# Designing a Minibinder against Elongation Factor Ts

A phenylalanine stood out on the surface of our target, elongation factor Ts from Bacteria candidate phyla, offering an aromatic ring among polar and charged neighbours.

Here was the target: MAIKEDIQKLRLLTGAGVMDCKRALEEAGGDFEKAEALVRERGIVIAEKKEGRKTGAGLLKTYMHNNRVGVLLEIRAETDFAVHSEQFQELSHNVAMQIAAMDPKNVDELMEEPYIKDASLTVRDLVKQTMGKVGENITVERFCRYEL

And here was the starting binder, a helical protein of 66 residues: SEVGDRLADRAMNLLEEAERQPRITKRFRDRVQRRVRIIEEMAREHGVDDSDLNELIRLIKETLQR

The predicted pose of the binder on its target:
Amino acid sequence: MAIKEDIQKLRLLTGAGVMDCKRALEEAGGDFEKAEALVRERGIVIAEKKEGRKTGAGLLKTYMHNNRVGVLLEIRAETDFAVHSEQFQELSHNVAMQIAAMDPKNVDELMEEPYIKDASLTVRDLVKQTMGKVGENITVERFCRYEL
Amino acid sequence: SEVGDRLADRAMNLLEEAERQPRITKRFRDRVQRRVRIIEEMAREHGVDDSDLNELIRLIKETLQR
Repeated sequence: MAIKEDIQKLRLLTGAGVMDCKRALEEAGGDFEKAEALVRERGIVIAEKKEGRKTGAGLLKTYMHNNRVGVLLEIRAETDFAVHSEQFQELSHNVAMQIAAMDPKNVDELMEEPYIKDASLTVRDLVKQTMGKVGENITVERFCRYEL
Repeated sequence: SEVGDRLADRAMNLLEEAERQPRITKRFRDRVQRRVRIIEEMAREHGVDDSDLNELIRLIKETLQR
């Protein structure tokens, strides 16, 4: 794949799939800024299609801080392949850690919180970025948090 | 195809993961090789013969051997 690094960079910036990025780069004749604009214009429709997909796979993620704060998080993807990916595992850990740190009331509040490691992003933004990387819908279903 | 596109996404994710490793341990190589075999099996089952996917798989295998 002669434009691999451009595809990787474009995926990072836009969250689009490999083939969508490749097709945009080809249509743009290798002009990266033009390809990025094409991908962003198209990406709204693609993201909407993913958000409706059933997330039948998932895991329960735990996070414990000093044996005084404990979190149990249910987070799902469409397939076990995605659930076992590095990207999904990292997201699951970071979301559980966010819950431990911020004590959100519910999933809706959690999703709108500024992310503790990068306040320019919401937790929702972090989830959407991961959805783009794994190519599957991801849902944060529920959590509980205990504190002594 | 949609299956082919999804498999390409999965392969790219594995390639990026491998590229981030400062050193390829046996445990890491074995895990990624197993996931590559799952991708190859899915491609065969769905009749996917995509040059882009095949190139990504080749790049993963090359990266694992460094």

Every structure and binding effect here was computed, so take each as a presumably sensible guess by a prediction model rather than a measurement.

The binder's first helix reached across the site, from the target's Arg53 and Met19 to its Lys4. The second helix covered that phenylalanine, Phe81, and the third lay by the target's Met1 and Lys22. Each trial mutated the best design so far and was compared with it.

## Around Phe81 and the edges of the site

The first trial changed arginine 10 to glutamate, and it scored far below the starting design. From the first helix, the arginine had rested against the target's Phe81, hydrogen-bonded to Thr79 and formed a salt bridge with Glu136. The mutant could not be placed reliably. In this background, losing those polar links probably cost more than the remaining contacts could cover.

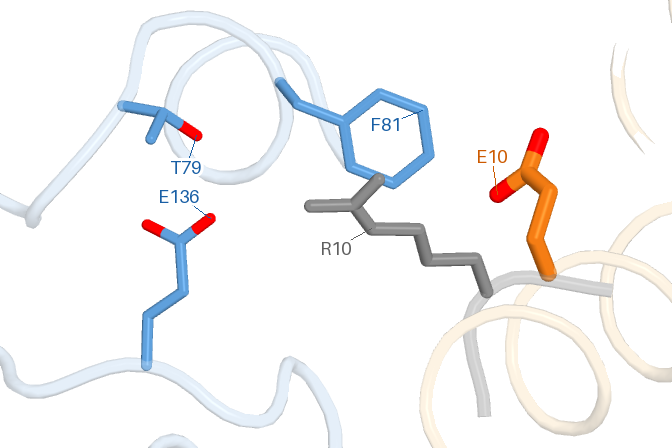
Arginine 10 to glutamate, with the old side chain in gray, the new one in orange, and the target's Thr79, Phe81 and Glu136 in blue. These views use one predicted model apiece and draw its polar contacts as dashes; the description keeps to bonds found in a majority of the models.

Trial 2 combined glutamate 17 to arginine, aspartate 52 to isoleucine and leucine 59 to isoleucine. It came out far behind in the prediction, with no dependable binding arrangement. The binder's Glu17 had sat near the like-charged target Glu86, while in the third helix Asp52 had paired with target Lys22 and Leu59 had grazed Lys4. No single mutation could be blamed.

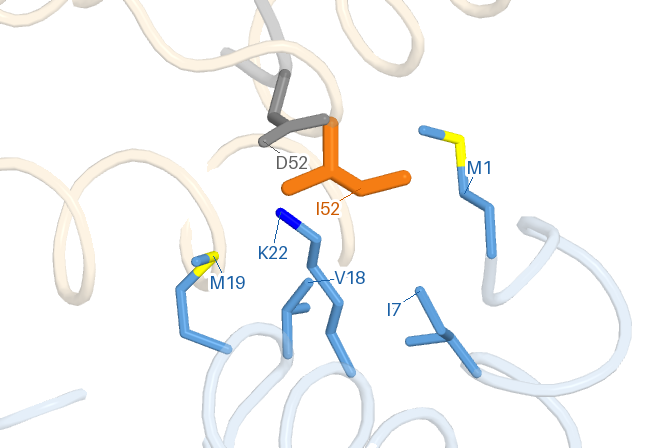
Aspartate 52 to isoleucine, beside the target's Met1, Met19 and Lys22.

Trial 3 took aspartate 9 to asparagine, arginine 10 to tyrosine and arginine 35 to glutamine, and it scored about level with the starting design. Asn9 kept a hydrogen bond to the target's Val18 backbone. Tyr10 lay against target Phe81 and hydrogen-bonded to Thr79 and Glu136, plausibly standing in for arginine. Gln35 still touched Phe81 but lost the bond to its backbone. These mutations were not kept.

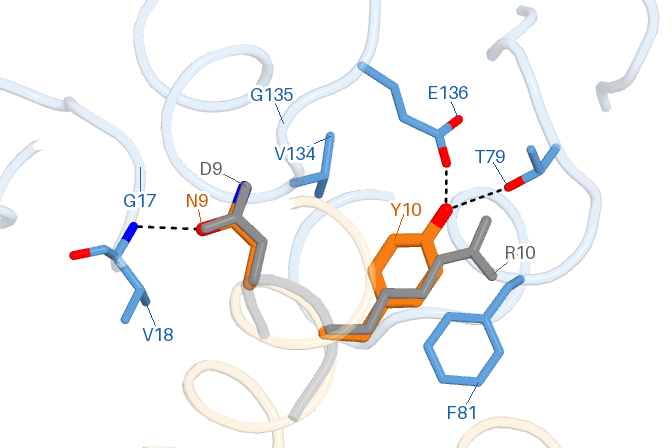
Arginine 10 to tyrosine and aspartate 9 to asparagine, with the target's Val18, Thr79, Phe81 and Glu136.

## The polar patch at Arg11

Trial 4, glutamate 16 to lysine, underperformed heavily in silico. This first-helix glutamate had leaned on the target's Gln8 and formed a salt bridge with Arg11. Lysine would bring a positive charge to that arginine, which may explain why no convincing complex emerged.

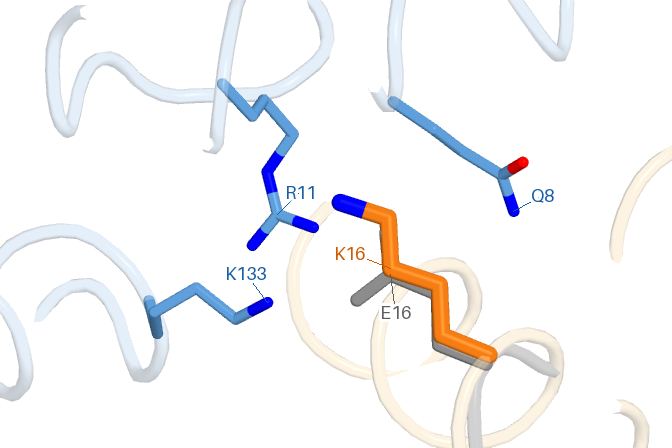
Glutamate 16 to lysine, laid onto the earlier design's pose, with the target's Gln8, Arg11 and Lys133.

Trial 5 changed asparagine 13 to glutamate and scored far below the best design so far. Midway along the first helix, Asn13 had hydrogen-bonded to the target's Arg11 and Lys133 backbone while touching Gln87. The mutant's placement was uncertain. An amide both donates and accepts hydrogen bonds, and a longer side chain that only accepts them probably fitted poorly.

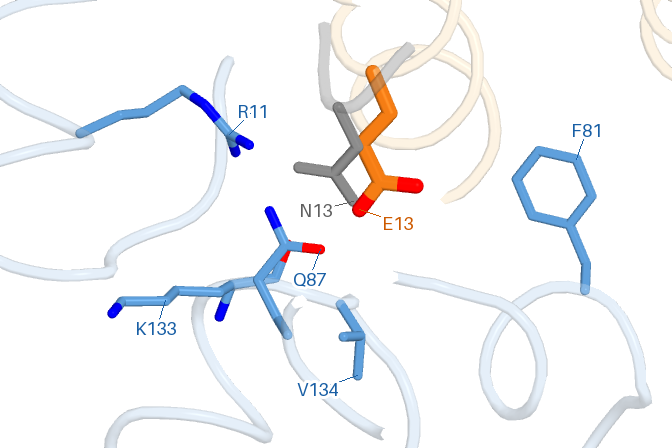
Asparagine 13 to glutamate, among the target's Arg11, Gln87 and Lys133.

## From Phe81 to the target's amino terminus

Trial 6 brought together arginine 10 to lysine, glutamine 33 to glutamate and arginine 35 to lysine. It came out behind in the prediction. Neither lysine held a lasting contact, whereas both arginines had engaged the target's Phe81, and position 33 stayed off the interface. The binder shifted, and its Arg6 lost a salt bridge to target Glu78. Positive charge alone apparently could not reproduce the contacts of arginine's flat, hydrogen-bonding end.

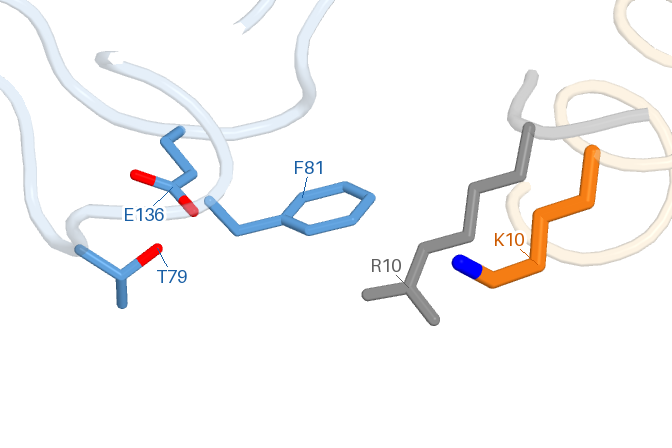
Arginine 10 to lysine, near the target's Thr79, Phe81 and Glu136.

In trial 7, glutamate 19 to aspartate scored below the best design so far. Late in the first helix, the shorter acid kept its salt bridge to the target's Lys4 but lost the hydrogen bond to Gln8. The binder's Ala8 and Met12 also lost some packing. Glutamate's extra carbon seemed to let it reach both partners.

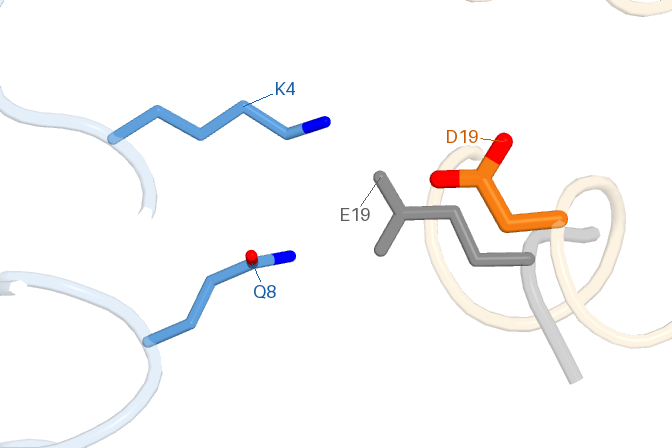
Glutamate 19 to aspartate, with the target's Lys4 and Gln8.

Trial 8 changed glutamate 17 to glutamine, glutamate 55 to arginine and leucine 56 to methionine, and it underperformed by a wide margin in silico. Glu17 had bordered the target's Glu86. Glu55 and Leu56 had both touched target Met1, the glutamate also bonding to its backbone. Without a trustworthy structure for the mutant, the cause remained open.

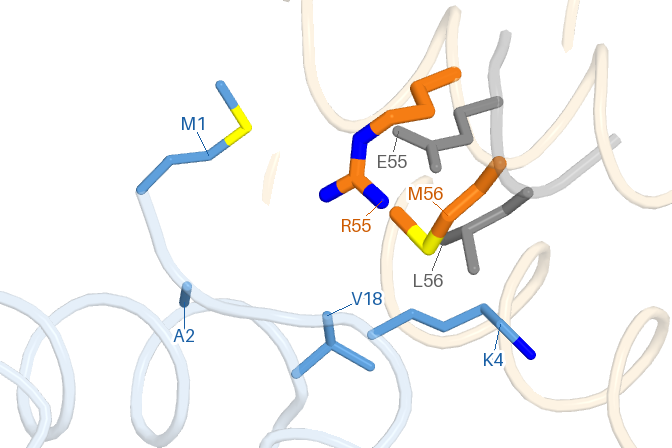
Glutamate 55 to arginine and leucine 56 to methionine, near the target's Met1, Ala2 and Lys4.

## Arg53, Met19 and Lys22

Trial 9 combined glutamate 2 to aspartate, glycine 4 to leucine and arginine 10 to glutamate. It came out ahead in the prediction, and all three were carried forward. Asp2 preserved the salt bridge to the target's Arg53, and Leu4 reached Met19, where glycine had offered nothing. Glu10 gave up target Thr79 and Glu136 but stayed against Phe81, now joined by the binder's Leu7.

Notice that the same glutamate had been very costly alone. Leucine's added packing and greater preference for helices may have compensated, although this trial did not separate the mutations.

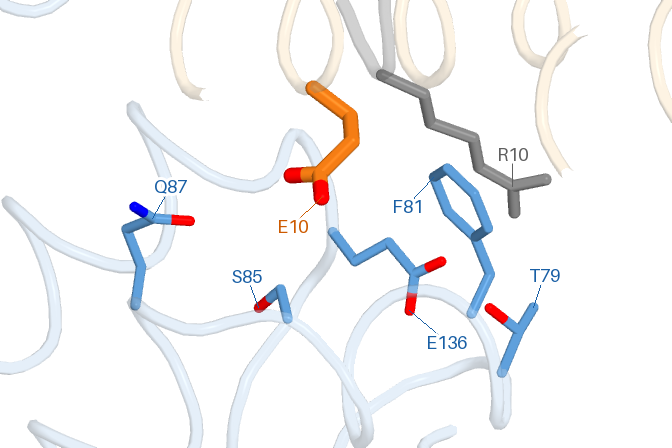
Arginine 10 to glutamate, among the target's Thr79, Phe81, Gln87 and Glu136.

Trial 10 took aspartate 2 to glutamate, leucine 4 to tyrosine and arginine 31 to glutamine, and scored far below the best design so far. The original residues had engaged the target's Arg53, Met19 and Glu86, respectively, and the mutant found no clear position. A bulky ring at Met19 or the loss of the second helix's salt bridge to Glu86 could have contributed.

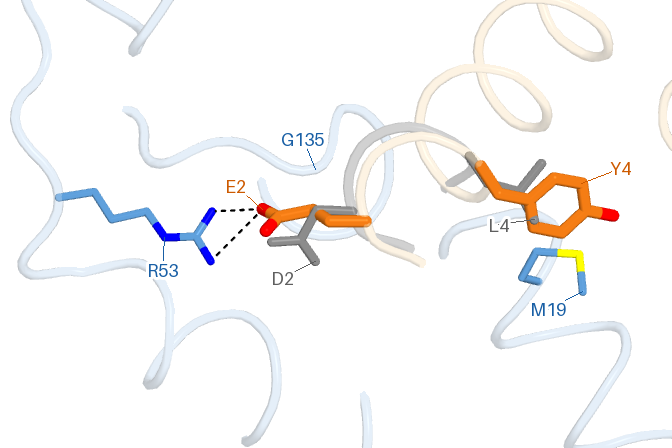
Aspartate 2 to glutamate and leucine 4 to tyrosine, with the target's Met19 and Arg53.

Trial 11, aspartate 52 to leucine, outperformed the best design so far in silico and was kept. The aspartate had touched the target's Met1 and paired with Lys22, but had also sat near the negative Glu26. Leucine nestled against Ile7 and Lys22 instead. Nonpolar contact and relief from repulsion apparently outweighed the salt bridge. Remember that much of a lysine side chain is hydrocarbon.

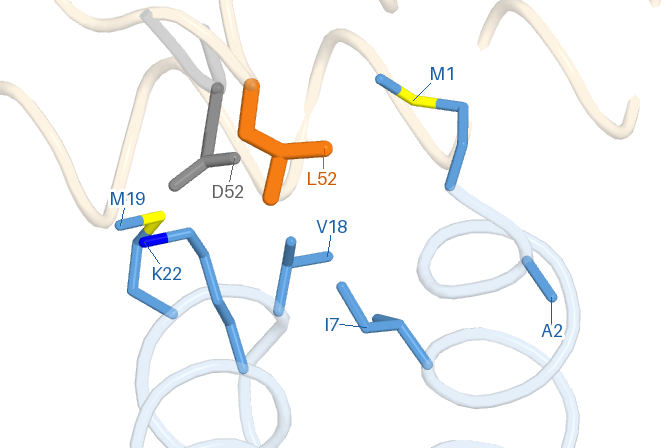
Aspartate 52 to leucine, beside the target's Met1, Ile7 and Lys22.

## The Val18 backbone and Lys4

Trial 12 changed aspartate 9 to asparagine, leucine 15 to isoleucine and glutamate 17 to aspartate. It came out roughly even in the prediction and was set aside. Along the first helix, Asn9 held the target's Val18 backbone but lost a salt bridge to Arg11. Ile15 loosened the contact with target Lys4, and Asp17 only brushed Glu86 and Gln87. Reduced repulsion from Glu86 may have balanced those losses.

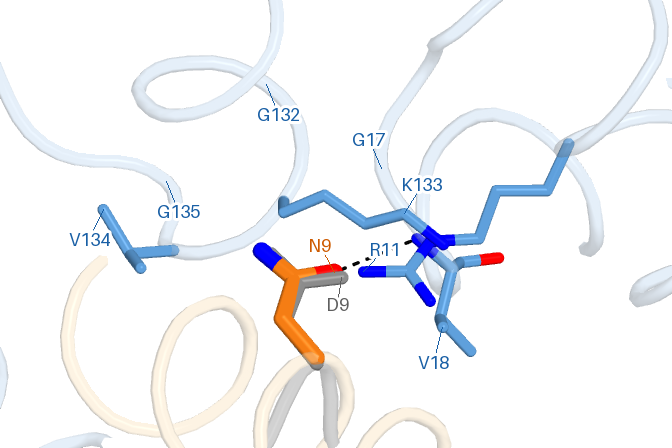
Aspartate 9 to asparagine, with the target's Arg11, Gly17 and Val18.

Trial 13 changed aspartate 9 to asparagine, leucine 15 to isoleucine and glutamate 55 to leucine. It scored above the best design so far, and all three were kept. Asn9 and Ile15 behaved as before, while Leu55 just reached the target's Ile3, where glutamate had made no lasting contact. The comparison with trial 12 pointed to gaining Leu55 or retaining Glu17, but the contacts offered little explanation.

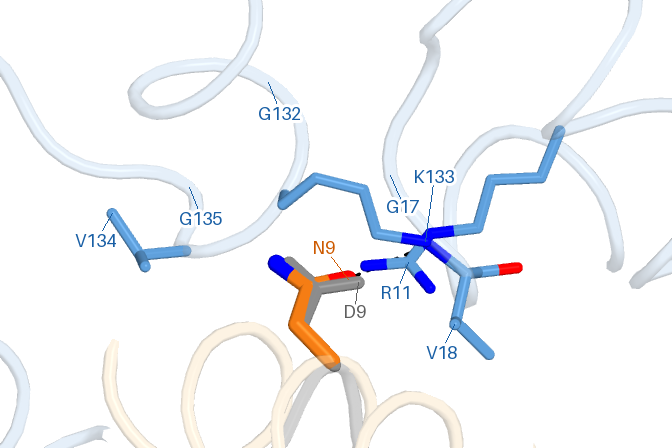
Aspartate 9 to asparagine, near the target's Arg11, Val18 and Lys133.

## Glu78, Glu136 and the aromatic ring

Trial 14 combined arginine 6 to methionine, isoleucine 15 to leucine and arginine 27 to glutamate, and came out far behind in the prediction. Early in the first helix, Arg6 had formed salt bridges with the target's Glu78 and Glu136 and touched Phe81. Methionine kept only the ring contact, and the binder's Asp2 lost target Arg53. Position 15 still skimmed target Lys4 and position 27 remained out of contact, making the lost bridges the likeliest cause.

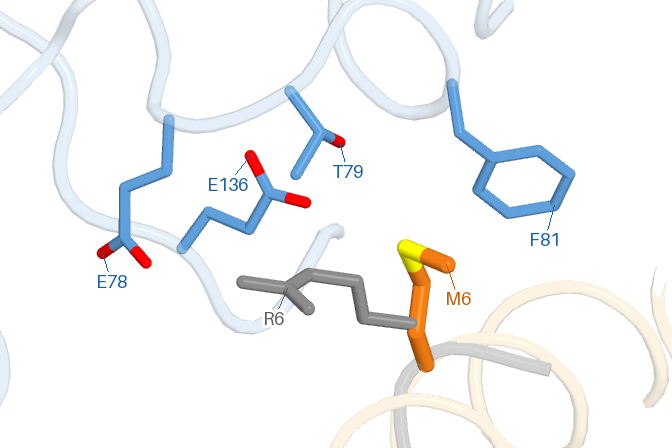
Arginine 6 to methionine, among the target's Glu78, Phe81 and Glu136.

Trial 15 took arginine 35 to tyrosine, leucine 56 to lysine and leucine 59 to glutamine. It greatly underperformed in silico and gave no reliable complex. Arg35 had lain against the target's Phe81 and bonded to its backbone. Leu56 had grazed target Lys4 and Val18, and Leu59 had rested on Lys4. Disturbing the backbone bond or making the third helix more polar could each have hurt.

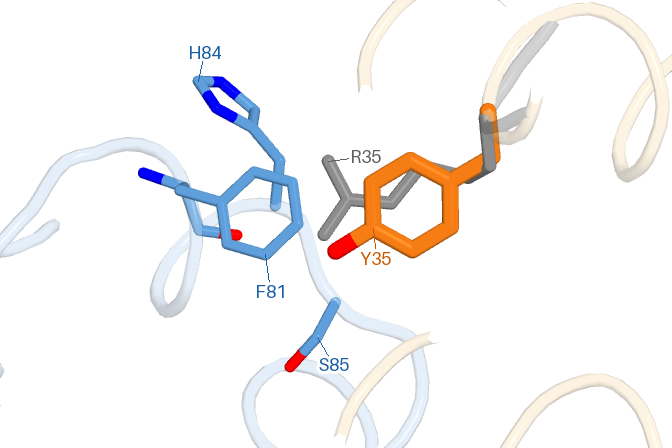
Arginine 35 to tyrosine, laid onto the earlier design's pose, with the target's Phe81, His84 and Ser85.

## Gln8, Lys22 and the acidic loops

In trial 16, glutamate 16 to leucine scored below the best design so far. By now the glutamate had a hydrogen bond to the target's Gln8 and a salt bridge to Lys133. Leucine still touched Gln8 but could make neither bond. Together with the earlier lysine, this suggested that the positively charged patch favored an acid.

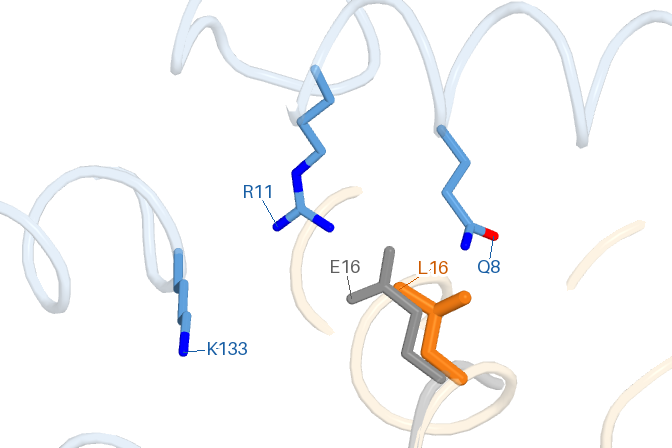
Glutamate 16 to leucine, with the target's Gln8, Arg11 and Lys133.

Trial 17 changed isoleucine 15 to leucine, glutamate 16 to aspartate and leucine 52 to glutamate, and the prediction put it far behind. Leu15 regained packing against the target's Lys4. Asp16 kept the bond to target Gln8 but lost Lys133, and Glu52 remained against Ile7 and Lys22. A shortened reach and a charge on a nonpolar surface were both plausible costs.

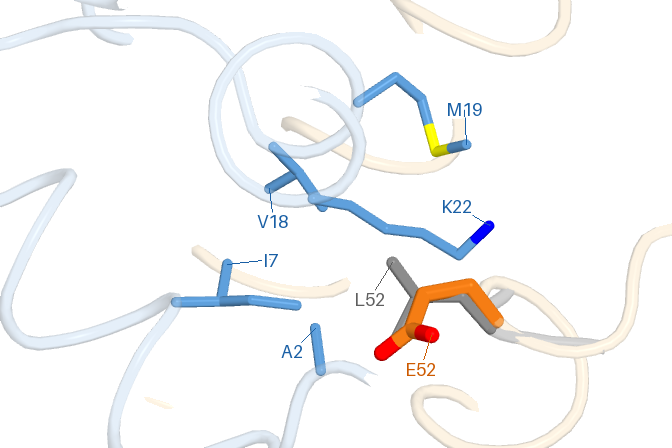
Leucine 52 to glutamate, beside the target's Ile7, Val18 and Lys22.

Trial 18, arginine 6 to histidine, scored far below the best design so far. Histidine touched the target's Glu136 but left Phe81 and bridged to neither Glu78 nor Glu136. Farther along, the binder's Asn13 and Glu16 lost their bonds to target Lys133. Shorter and mostly uncharged, histidine presumably could not span the two acids.

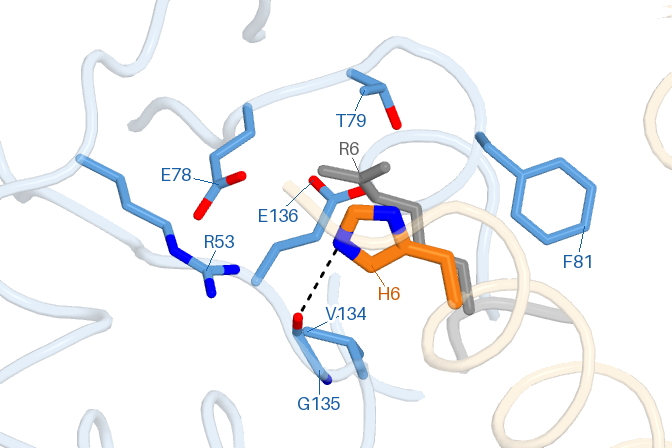
Arginine 6 to histidine, among the target's Arg53, Glu78, Phe81 and Glu136.

## The whole interface

The overall best design came from trial 13. It carried Asp2, Leu4, Asn9, Glu10, Ile15, Leu52 and Leu55, had a confidently predicted interface, and scored far above the start.

Its sequence was: SDVLDRLANEAMNLIEEAERQPRITKRFRDRVQRRVRIIEEMAREHGVDDSLLNLLIRLIKETLQR

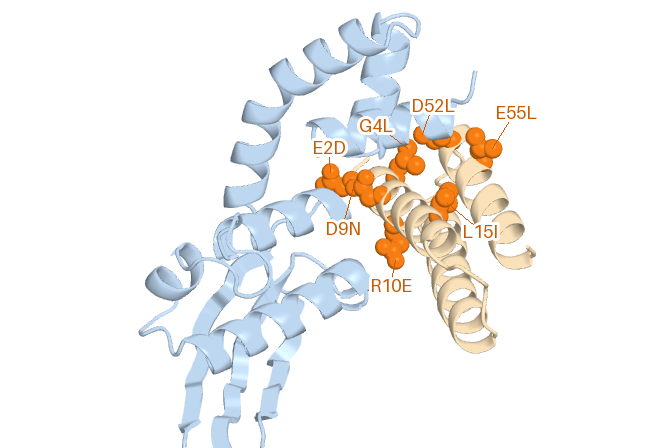
The final complex, with the target in pale blue, the binder in pale orange, and the side chains that differ from the start as orange spheres.

So what did this target want from a binder? On the first helix, the predictions favored arginine at 6 for the target's Glu78 and Glu136, asparagine at 13 for Arg11 and the Lys133 backbone, and glutamates at 16 and 19 for Gln8 and the nearby basic residues. Position 9 reached the target's Val18 backbone with either aspartate or asparagine.

Around those polar anchors, they favored leucine at 52 against the target's Ile7 and Lys22. The best design also set Leu4 against target Met19 and surrounded Phe81 with the binder's Leu7, Arg35, Ile38, Ile39 and Met42, though none of these was tested alone. What position 10 tolerated depended on the accompanying mutations.

The changes to avoid, in the predictions, were removing the charge at 6, removing or reversing it at 16, putting glutamate at 13, shortening the acid at 19, and placing an acid at 52.